# Designing an antibody Fv against a STAS/SEC14 domain

The target is a STAS/SEC14 domain-containing protein from Cytophagales, possibly a single domain of it. Its site combines acidic loops with hydrophobic side chains from neighbouring helix, strand and loop segments.

Target sequence: MMVSRPTRIYFENLVGSLLEHPDGYAIVQYNAGKRILTDLQAFLTHASQLLRTRSWNKILADQSAMAPFTEEESTWIKQYWLARSEQPIFGAIVLPEDVFARLSVNNLVSEAESAALTYRVFDNTIDAAAWLHTQS

Starting Fv: VH: EVQLVESGGGLVQPGGSLRLSCAASGFTLSSYYMNWVRQAPGKGLEWVGQILSSSPGATTHYAESVKGRFTISRDDSKNSLYLQMNSLKTEDTAVYYCARGPRWVSRSDMYWGQGTTVTVSS VL: DIVMTQTPLSLSVTPGQPASISCKSSQSLRFLYQPDELNWVLQKPGQSPQRLIYEASNRDSGVPDRFSGSGSGTDFTLKISRVEAEDVGVYYCMQTLALLTFGQGTKLEIK

This is the structural model for those sequences.
């Protein structure tokens, strides 16, 4: 049996790590702790650049350790990052364990519904990846 | 065979302190968020607080009635959860349970200990 | 804080008859497209609490099929189709959307 190719780090900062998965999707892995808005903007801007450069349309957002999104962060994500509809994307979201972080994601994703994002939520990366595999 | 066993309850005077323990077996405590729930005599269940798994850095949340007086912690090497109770009041008299889960998205089971009794009385 | 309100607070039921318990939450317990975060918990006399129903309508392992949960949003119901002597205890609804909060409890007695 052959060993799977490892993921590669595309970018990382204090917000988290962006990984390239050999099955053709980006992993957006958040660190714990408070964030600086400009670091989050850089992090997510690099995430969209990775998708563009690879012509990928799938993201696994691992938010399991993530602190709640602030109002300022949520506004920027909704109005800038999610509104950048170059092509539809599939997002598997591993939700935060912290209830307040999870509620902040709920509010963000509910308000940002659009034809450009198809999403599902999970409590583990294995099921999240499996769902992404079934998307075209 | 998941088990949770609370201990450390007893009689304490108002203003005193007490530390409860919850020993976990059959699972790795650091992988789950854990709760303390209490029940005053003849009353219903009241959530006291929770501690997240070790991965999120052990963030805690507390009911307003105990905030600032109670502290939840755990010792992963002993697979044990603790409740430090300070500045105790007579209204803190209750049976204290530790409880695992449930996870919000999955069908994971919820487990409760047998409880330990705290009596705050002059 | 999400407030959970149960009615009735006490039930006295003849064995073999149905029982119904209502629970209302102060806000919707829906999280995105997921099932509502409403649970039913039973505490039998002298025992620790045990969960019967999760996600509003799913029975936990080993829970008899005479127990059923229904409802959505803010209004939920637990039904026991045929009450048995072993069903005596206090029933709580419990939300898990934002931390944990319990209803006041409903004491079920056999007449």
């Amino acid at each position: 049996m052959m060993v799977s190719r490892p993921t590669r780090i595309y970018f990382e900062n204090l917000v988290g790590s962006l990984l390239e998965h050999p099955d053709g999707y980006a992993i957006v892995q958040y660190n714990a702790g408070k964030r600086i808005l400009t670091d989050l903007q850089a992090f997510l801007t690099h995430a969209s650049q990775l998708l563009r450069t690879r012509s990928w349309n799938k993201i696994l957002a691992d938010q399991s350790a993530m602190a709640p999104f602030t109002e300022e962060e949520s506004t920027w994500i909704k109005q800038y990052w999610l509104a950048r509809s170059e092509q539809p994307i599939f997002g598997a979201i591993v939700l935060p364990e912290d209830v307040f972080a999870r509620l902040s994601v709920n509010n963000l994703v509910s308000e940002a519904e659009s034809a450009a994002l198809t999403y599902r939520v999970f409590d583990n990366t294995i099921d999240a990846a499996a769902w992404l595999h079934t998307q075209s | 065979e998941v088990q949770l066993v609370e201990s450390g309850g007893g009689l304490v005077q108002p203003g005193g302190s007490l530390r409860l323990s919850c020993a976990a077996s059959g699972f790795t405590l650091s992988s789950y968020y854990m709760n303390w729930v209490r029940q005053a005599p003849g009353k219903g269940l009241e959530w006291v607080g929770q501690i997240l798994s070790s991965s999120p850095g052990a963030t805690t949340h507390y009911a307003e009635s105990v905030k600032g007086r109670f502290t939840i912690s755990r010792d992963d090497s002993k697979n044990s959860l603790y409740l430090q109770m300070n500045s105790l009041k007579t209204e803190d008299t209750a049976v204290y349970y530790c409880a695992r889960g449930p996870r919000w998205v999955s069908r994971s089971d919820m487990y409760w200990g047998q409880g330990t009794t705290v009596t705050v009385s002059s | 804080d999400i407030v959970m309100t149960q009615t009735p607070l006490s039930l006295s039921v003849t064995p073999g008859q149905p029982a119904s318990i209502s629970c209302k939450s102060s806000q919707s317990l829906r999280f995105l497209y997921q099932p509502d975060e409403l649970n039913w918990v039973l505490q039998k006399p002298g025992q620790s609490p045990q969960r019967l129903i999760y996600e509003a309508s799913n029975r936990d392992s080993g829970v008899p099929d005479r127990f059923s949960g229904s409802g959505s949003g803010t209004d939920f119901t637990l039904k026991i189709s045929r009450v048995e002597a072993e069903d005596v205890g206090v029933y709580y609804c419990m939300q898990t959307l934002a931390l944990l909060t319990f209803g006041q409890g409903t004491k079920l007695e056999i007449k």

H: and L: mark the binder's heavy and light chains, and unprefixed residues belong to the target. Numbering is sequential along each chain. All structures and binding outcomes here come from computation, not measurement.

At the start, CDR-H2 meets E97 and D98, CDR-H3 reaches D123, CDR-L1 covers the patch around L95, N106 and V121, and CDR-L3 lies against V99, F100 and L103. Each design modifies the incumbent, the best design so far, and is compared with it.

## Design 1: H:P56S

Is H:P56S, in CDR-H2, predicted to favour binding or disfavour it?

Result: Favour it, so this design becomes the incumbent. Proline only grazes A32 and E97, whereas serine rests against E97 and hydrogen-bonds to it. A small hydroxyl donor plausibly suits this carboxylate, outweighing the light chain's lost hydrogen bonds to N106 and V121.

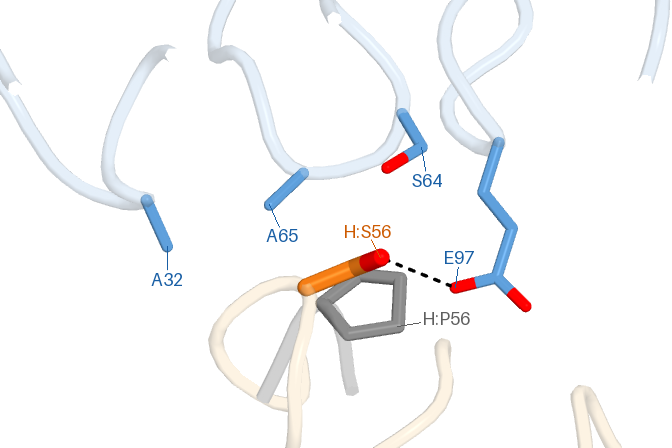
H:P56S beside A32, S64, A65 and E97, with the old side chain gray, the new one orange and target residues blue. Dashes in these pictures mark polar contacts in a single prediction; the description keeps to bonds found in a majority of the models.

## Design 2: H:S53R and H:W104L

Would H:S53R in CDR-H2 with H:W104L in CDR-H3 likely compromise the binder's hold?

Result: Yes, the predicted hold weakens, and the incumbent stays. Arginine trades serine's side-chain hydrogen bond to E97 for a salt bridge. Leucine touches E97 but gives up tryptophan's packing against L95, R102 and D123. Either substitution could be responsible.

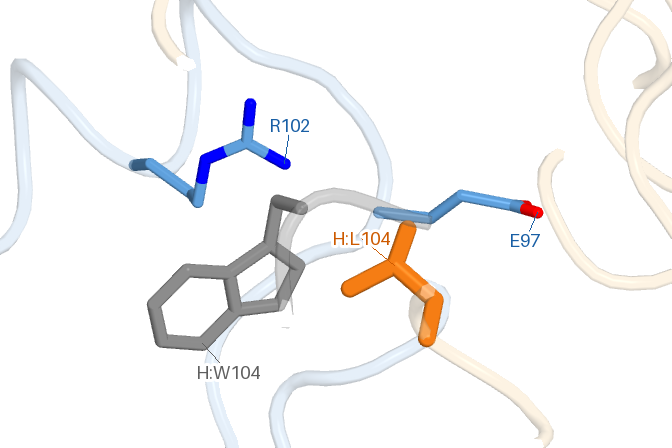
H:W104L near E97 and R102, with the old binder laid onto the new pose.

## Design 3: H:S53R

Does H:S53R alone gain or lose affinity against the incumbent?

Result: It loses predicted affinity and is dropped. The salt bridge forms, but serine's side-chain and backbone hydrogen bonds to E97 disappear, as does the packing of H:S56 there. Close fit seems to matter more than complementary charge.

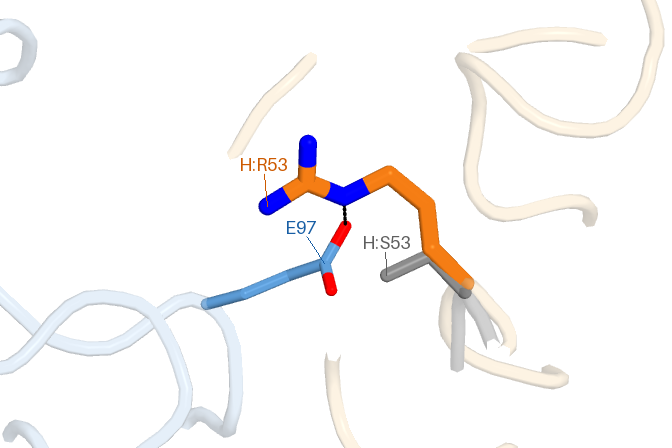
H:S53R beside E97.

## Design 4: H:S53K

If the H:S53K variant were made, would it lose grip on the target?

Result: Yes, its grip is expected to loosen, so serine stays. Lysine lies against E97 without hydrogen bonds or a salt bridge, and H:S56 again loses its packing. Like arginine, it is probably too long for this position.

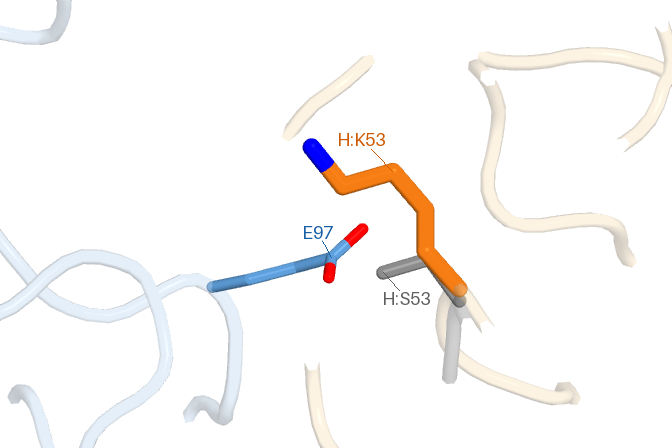
H:S53K beside E97.

## Design 5: H:S56F and H:G57M

Gain, loss or no change from H:S56F and H:G57M in CDR-H2?

Result: A predicted loss, and neither is kept. Phenylalanine covers S64, A65 and E97 but cannot supply serine's hydrogen bond. Methionine finds no stable partner where glycine brushed A32. The light chain regains hydrogen bonds to N106 and V121, apparently without compensating.

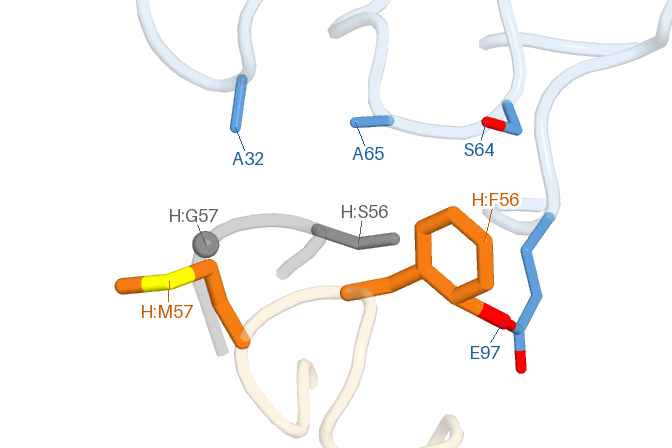
H:S56F and H:G57M near A32, S64, A65 and E97.

## Design 6: L:F31E

Does L:F31E, in CDR-L1, favour modelled binding or disfavour it?

Result: It strongly disfavours it and is discarded. Phenylalanine lies against L95, R102 and N106. The variant cannot be placed reliably on the target, so its contacts are unknown, though burying a charge beside L95 would plausibly be costly.

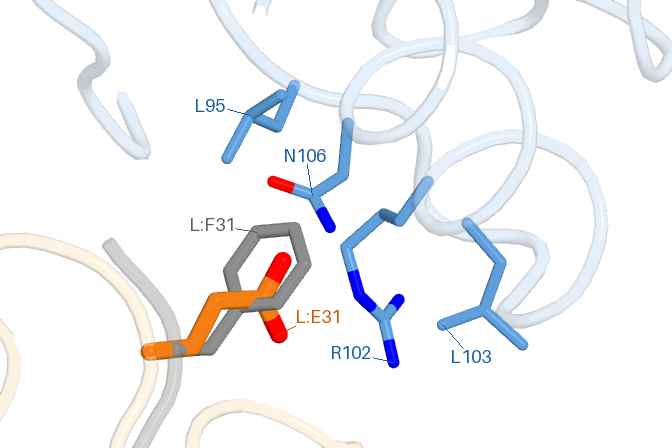
L:F31E laid onto the earlier design's pose, near L95, R102, L103 and N106.

## Design 7: L:F31Q

Would L:F31Q likely compromise the hold on the target?

Result: Yes, the computed hold is far weaker, and the incumbent stands. Glutamine hydrogen-bonds to N106 but loses the ring's packing, including against L95 and R102. Since glutamine is neutral, lost hydrophobic contact is a likelier common explanation here than charge alone.

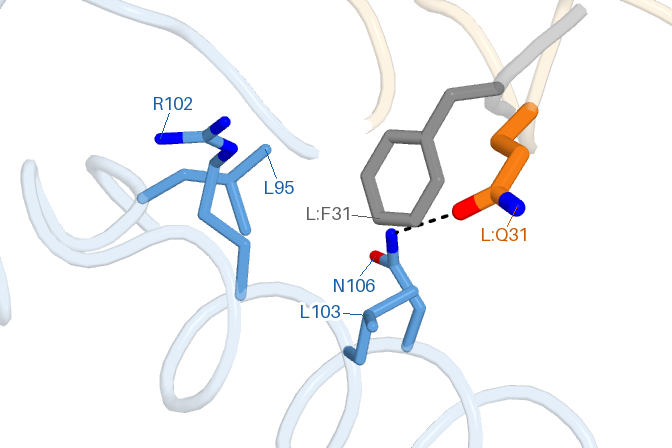
L:F31Q near L95, R102, L103 and N106.

## Design 8: H:L52N and L:F31Y

Does pairing H:L52N in CDR-H2 with L:F31Y gain or lose affinity?

Result: Neither; predicted affinity is roughly conserved, and the incumbent remains. Asparagine keeps leucine's contact with E97 and swaps packing against D98 for a hydrogen bond. Tyrosine preserves the ring's contacts and bonds to the R102 backbone. The new bonds may only repay the cost of stripping water from polar groups, or the substitutions may offset each other.

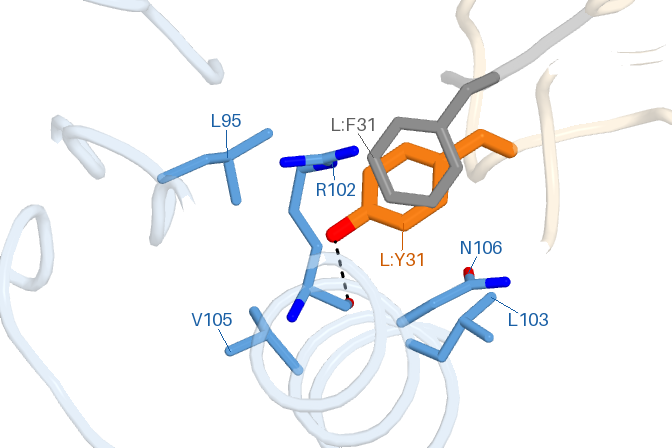
L:F31Y among L95, R102, L103, V105 and N106.

## Design 9: H:Y33L and L:F31L

If H:Y33L in CDR-H1 were combined with L:F31L, would the binder lose grip?

Result: No, its modelled grip tightens, and both enter the incumbent. H:L33 sits against E97, which tyrosine only skimmed. L:L31 retains just N106 among the ring's partners, but neighbouring L:L32 now reaches L95. That may preserve hydrophobic cover of the patch, although neither substitution can be credited separately.

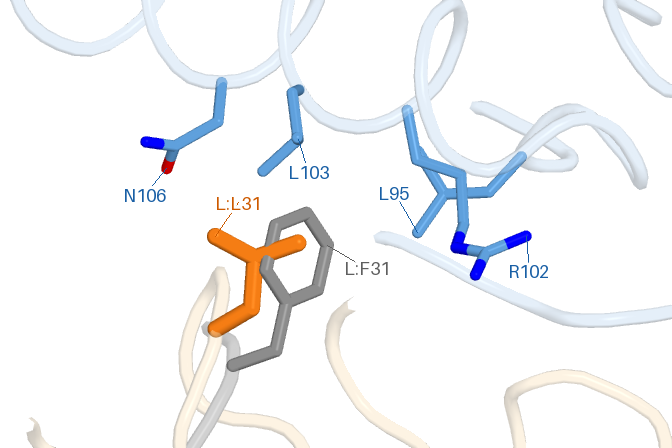
L:F31L near L95, R102, L103 and N106.

## Design 10: H:S53R and L:P35F

Gain, loss or no change from H:S53R with L:P35F in CDR-L1?

Result: A computed loss, so both are dropped. Arginine again replaces serine's side-chain bond to E97 with a salt bridge. Phenylalanine reaches V121 where proline had no lasting contact, but L:Q34 loses V121 in exchange. Design 3 makes arginine the likelier cause.

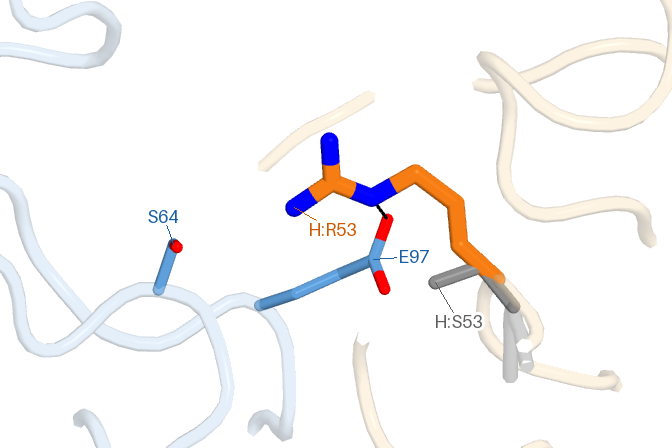
H:S53R near S64 and E97.

## Design 11: H:L52H

Is H:L52H expected to favour binding or disfavour it?

Result: Disfavour it heavily, so leucine stays. Leucine rests against E97 and D98, while the histidine variant yields no trustworthy arrangement of the complex. Contacts therefore cannot explain the loss.

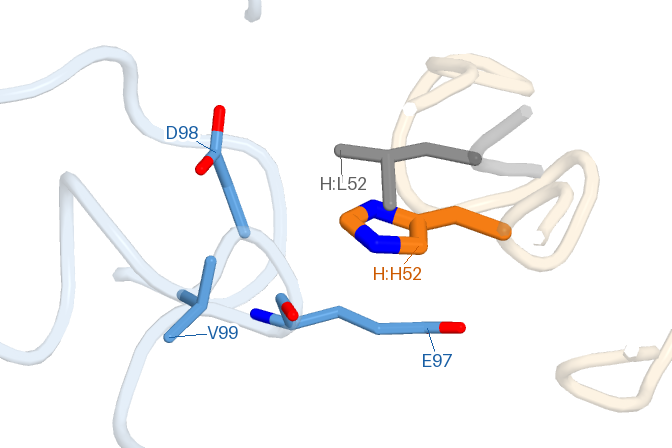
H:L52H near E97, D98 and V99.

## Design 12: L:L97F

Would L:L97F, in CDR-L3, likely compromise the binder's hold?

Result: Yes, the predicted hold slackens, and the substitution is dropped. Leucine lightly brushes V99 and R102. Phenylalanine settles against L103, but L:L32 loses L95, suggesting that the added bulk disturbs packing nearby.

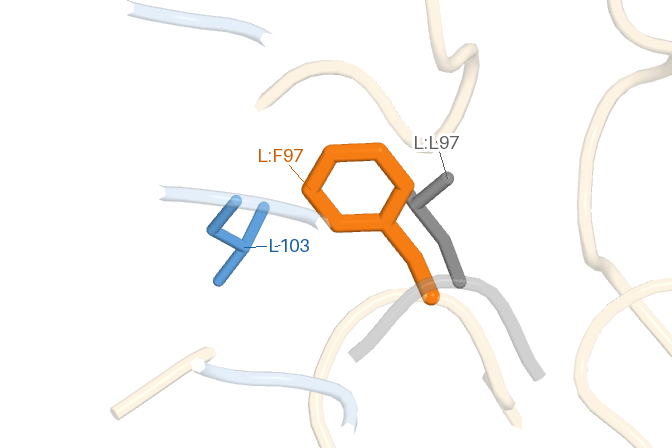
L:L97F beside L103.

## Design 13: L:L32F and L:L100P

Does the variant with L:L32F in CDR-L1 and L:L100P in CDR-L3 gain or lose affinity?

Result: It gains predicted affinity and becomes the incumbent. Phenylalanine keeps leucine's contacts with L95, N106, Y119 and V121 and adds V105 and V109, apparently filling the hydrophobic patch between helix and strand. Position L:100 makes no steady contact before or after, though an indirect contribution from proline remains possible.

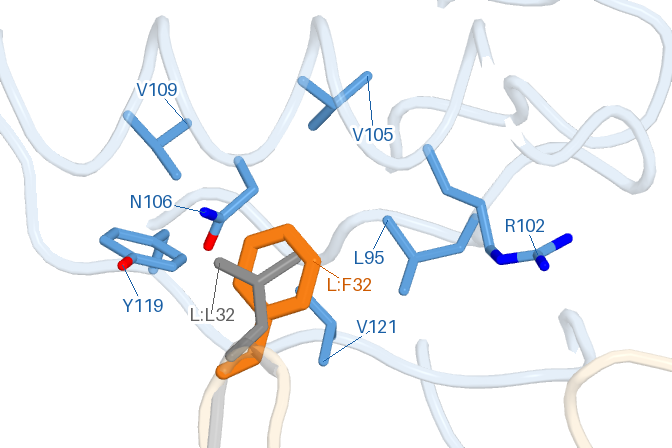
L:L32F among L95, V105, N106, V109, Y119 and V121.

## Design 14: H:L52I and L:F32Y

If H:L52I and L:F32Y were made together, would the binder lose grip?

Result: Yes, its modelled grip loosens greatly, and neither is kept. Isoleucine maintains contact with E97 and D98. Tyrosine loses phenylalanine's packing and merely skims S110, Y119 and V121, while the H:R107 salt bridge to D123 disappears. The patch may not accommodate a hydroxyl, but isoleucine's branching could also matter.

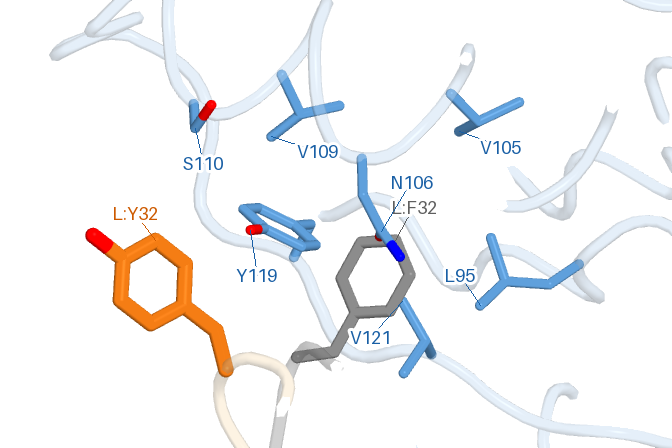
L:F32Y near L95, V105, V109, S110, Y119 and V121.

## Design 15: H:S56Y and H:W104V

Gain, loss or no change from H:S56Y with H:W104V?

Result: A predicted loss, leaving the incumbent in place. Tyrosine lies against S64, A65 and E97 but forfeits serine's hydrogen bonds to E97 and the S64 backbone. Valine touches L95 and E97 without tryptophan's reach to R102 and D123, and H:V105 also loses D123. Both changes could contribute.

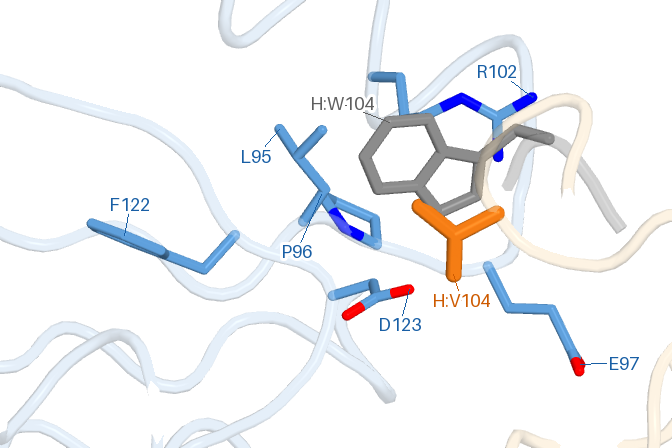
H:W104V near L95, E97, R102 and D123.

## Design 16: H:L52Y and H:S55W

Do H:L52Y and H:S55W, both in CDR-H2, favour computed binding or disfavour it?

Result: They sharply disfavour it and are discarded. Tyrosine keeps leucine's packing and bonds to the backbones of E97 and V99. Tryptophan engages S64 and A65, where serine grazed A32 and A65. However, H:L33 leaves E97 and H:S56 loses its bond to S64, so crowding may outweigh the additions.

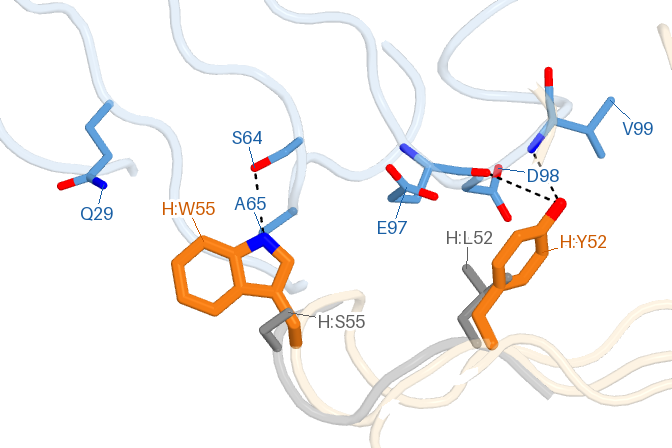
H:L52Y and H:S55W near S64, A65, E97, D98 and V99.

## Design 17: H:L52H

Would H:L52H likely compromise the hold of the present incumbent?

Result: Yes, the predicted hold is far weaker, and leucine is retained. Histidine touches E97 but loses D98. H:S53 also loses its hydrogen bonds to E97, and H:L33 its packing there. Although H:W104 gains contact with E97, the rigid, polar histidine ring seems to unsettle the surrounding network.

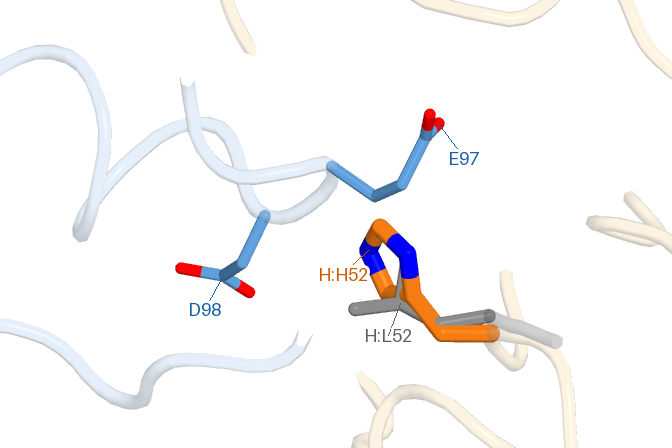
H:L52H beside E97 and D98.

## The resulting design

Design 13 is the best overall, carrying H:Y33L, H:P56S, L:F31L, L:L32F and L:L100P. It is predicted to bind far better than the start, with a confidently modelled interface.

Final Fv: VH: EVQLVESGGGLVQPGGSLRLSCAASGFTLSSYLMNWVRQAPGKGLEWVGQILSSSSGATTHYAESVKGRFTISRDDSKNSLYLQMNSLKTEDTAVYYCARGPRWVSRSDMYWGQGTTVTVSS VL: DIVMTQTPLSLSVTPGQPASISCKSSQSLRLFYQPDELNWVLQKPGQSPQRLIYEASNRDSGVPDRFSGSGSGTDFTLKISRVEAEDVGVYYCMQTLALPTFGQGTKLEIK

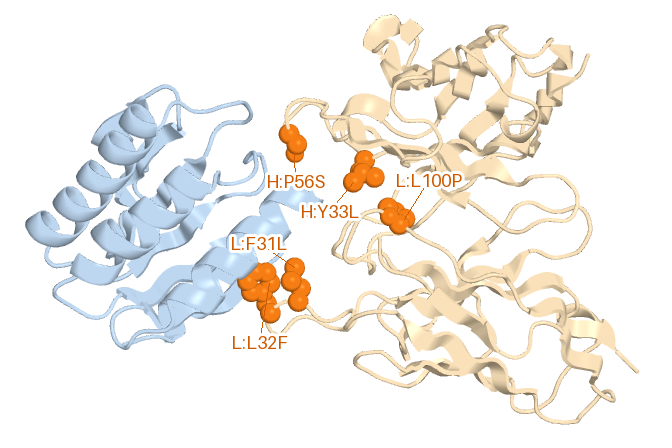
The final complex, with the target pale blue, the binder pale orange and side chains that differ from the start as orange spheres.

## What this target wants from a binder

Around E97 and D98, the predictions favour compact side chains: serines at H:53 and H:56 for hydrogen bonds, and leucines at H:33 and H:52 for packing. On the hydrophobic patch, they favour phenylalanine at L:32 beside a hydrophobic residue such as leucine at L:31. H:W104 spans L95, R102 and D123 and looks worth keeping, though it is only replaced alongside other substitutions.

Supporting contacts, untested by substitution, include salt bridges from H:R103 to E97 and H:R107 to D123, H:H61 against D98 and F100, and L:L99 against V99 and F100.

The predictions disfavour long basic residues at H:53, histidine at H:52, glutamate or glutamine at L:31, and phenylalanine at L:97. Paired substitutions also caution against tyrosine at L:32 and aromatic bulk at H:52, H:55 or H:56. Overall, they favour adding contact only where the E97 network and the hydrophobic packing stay intact.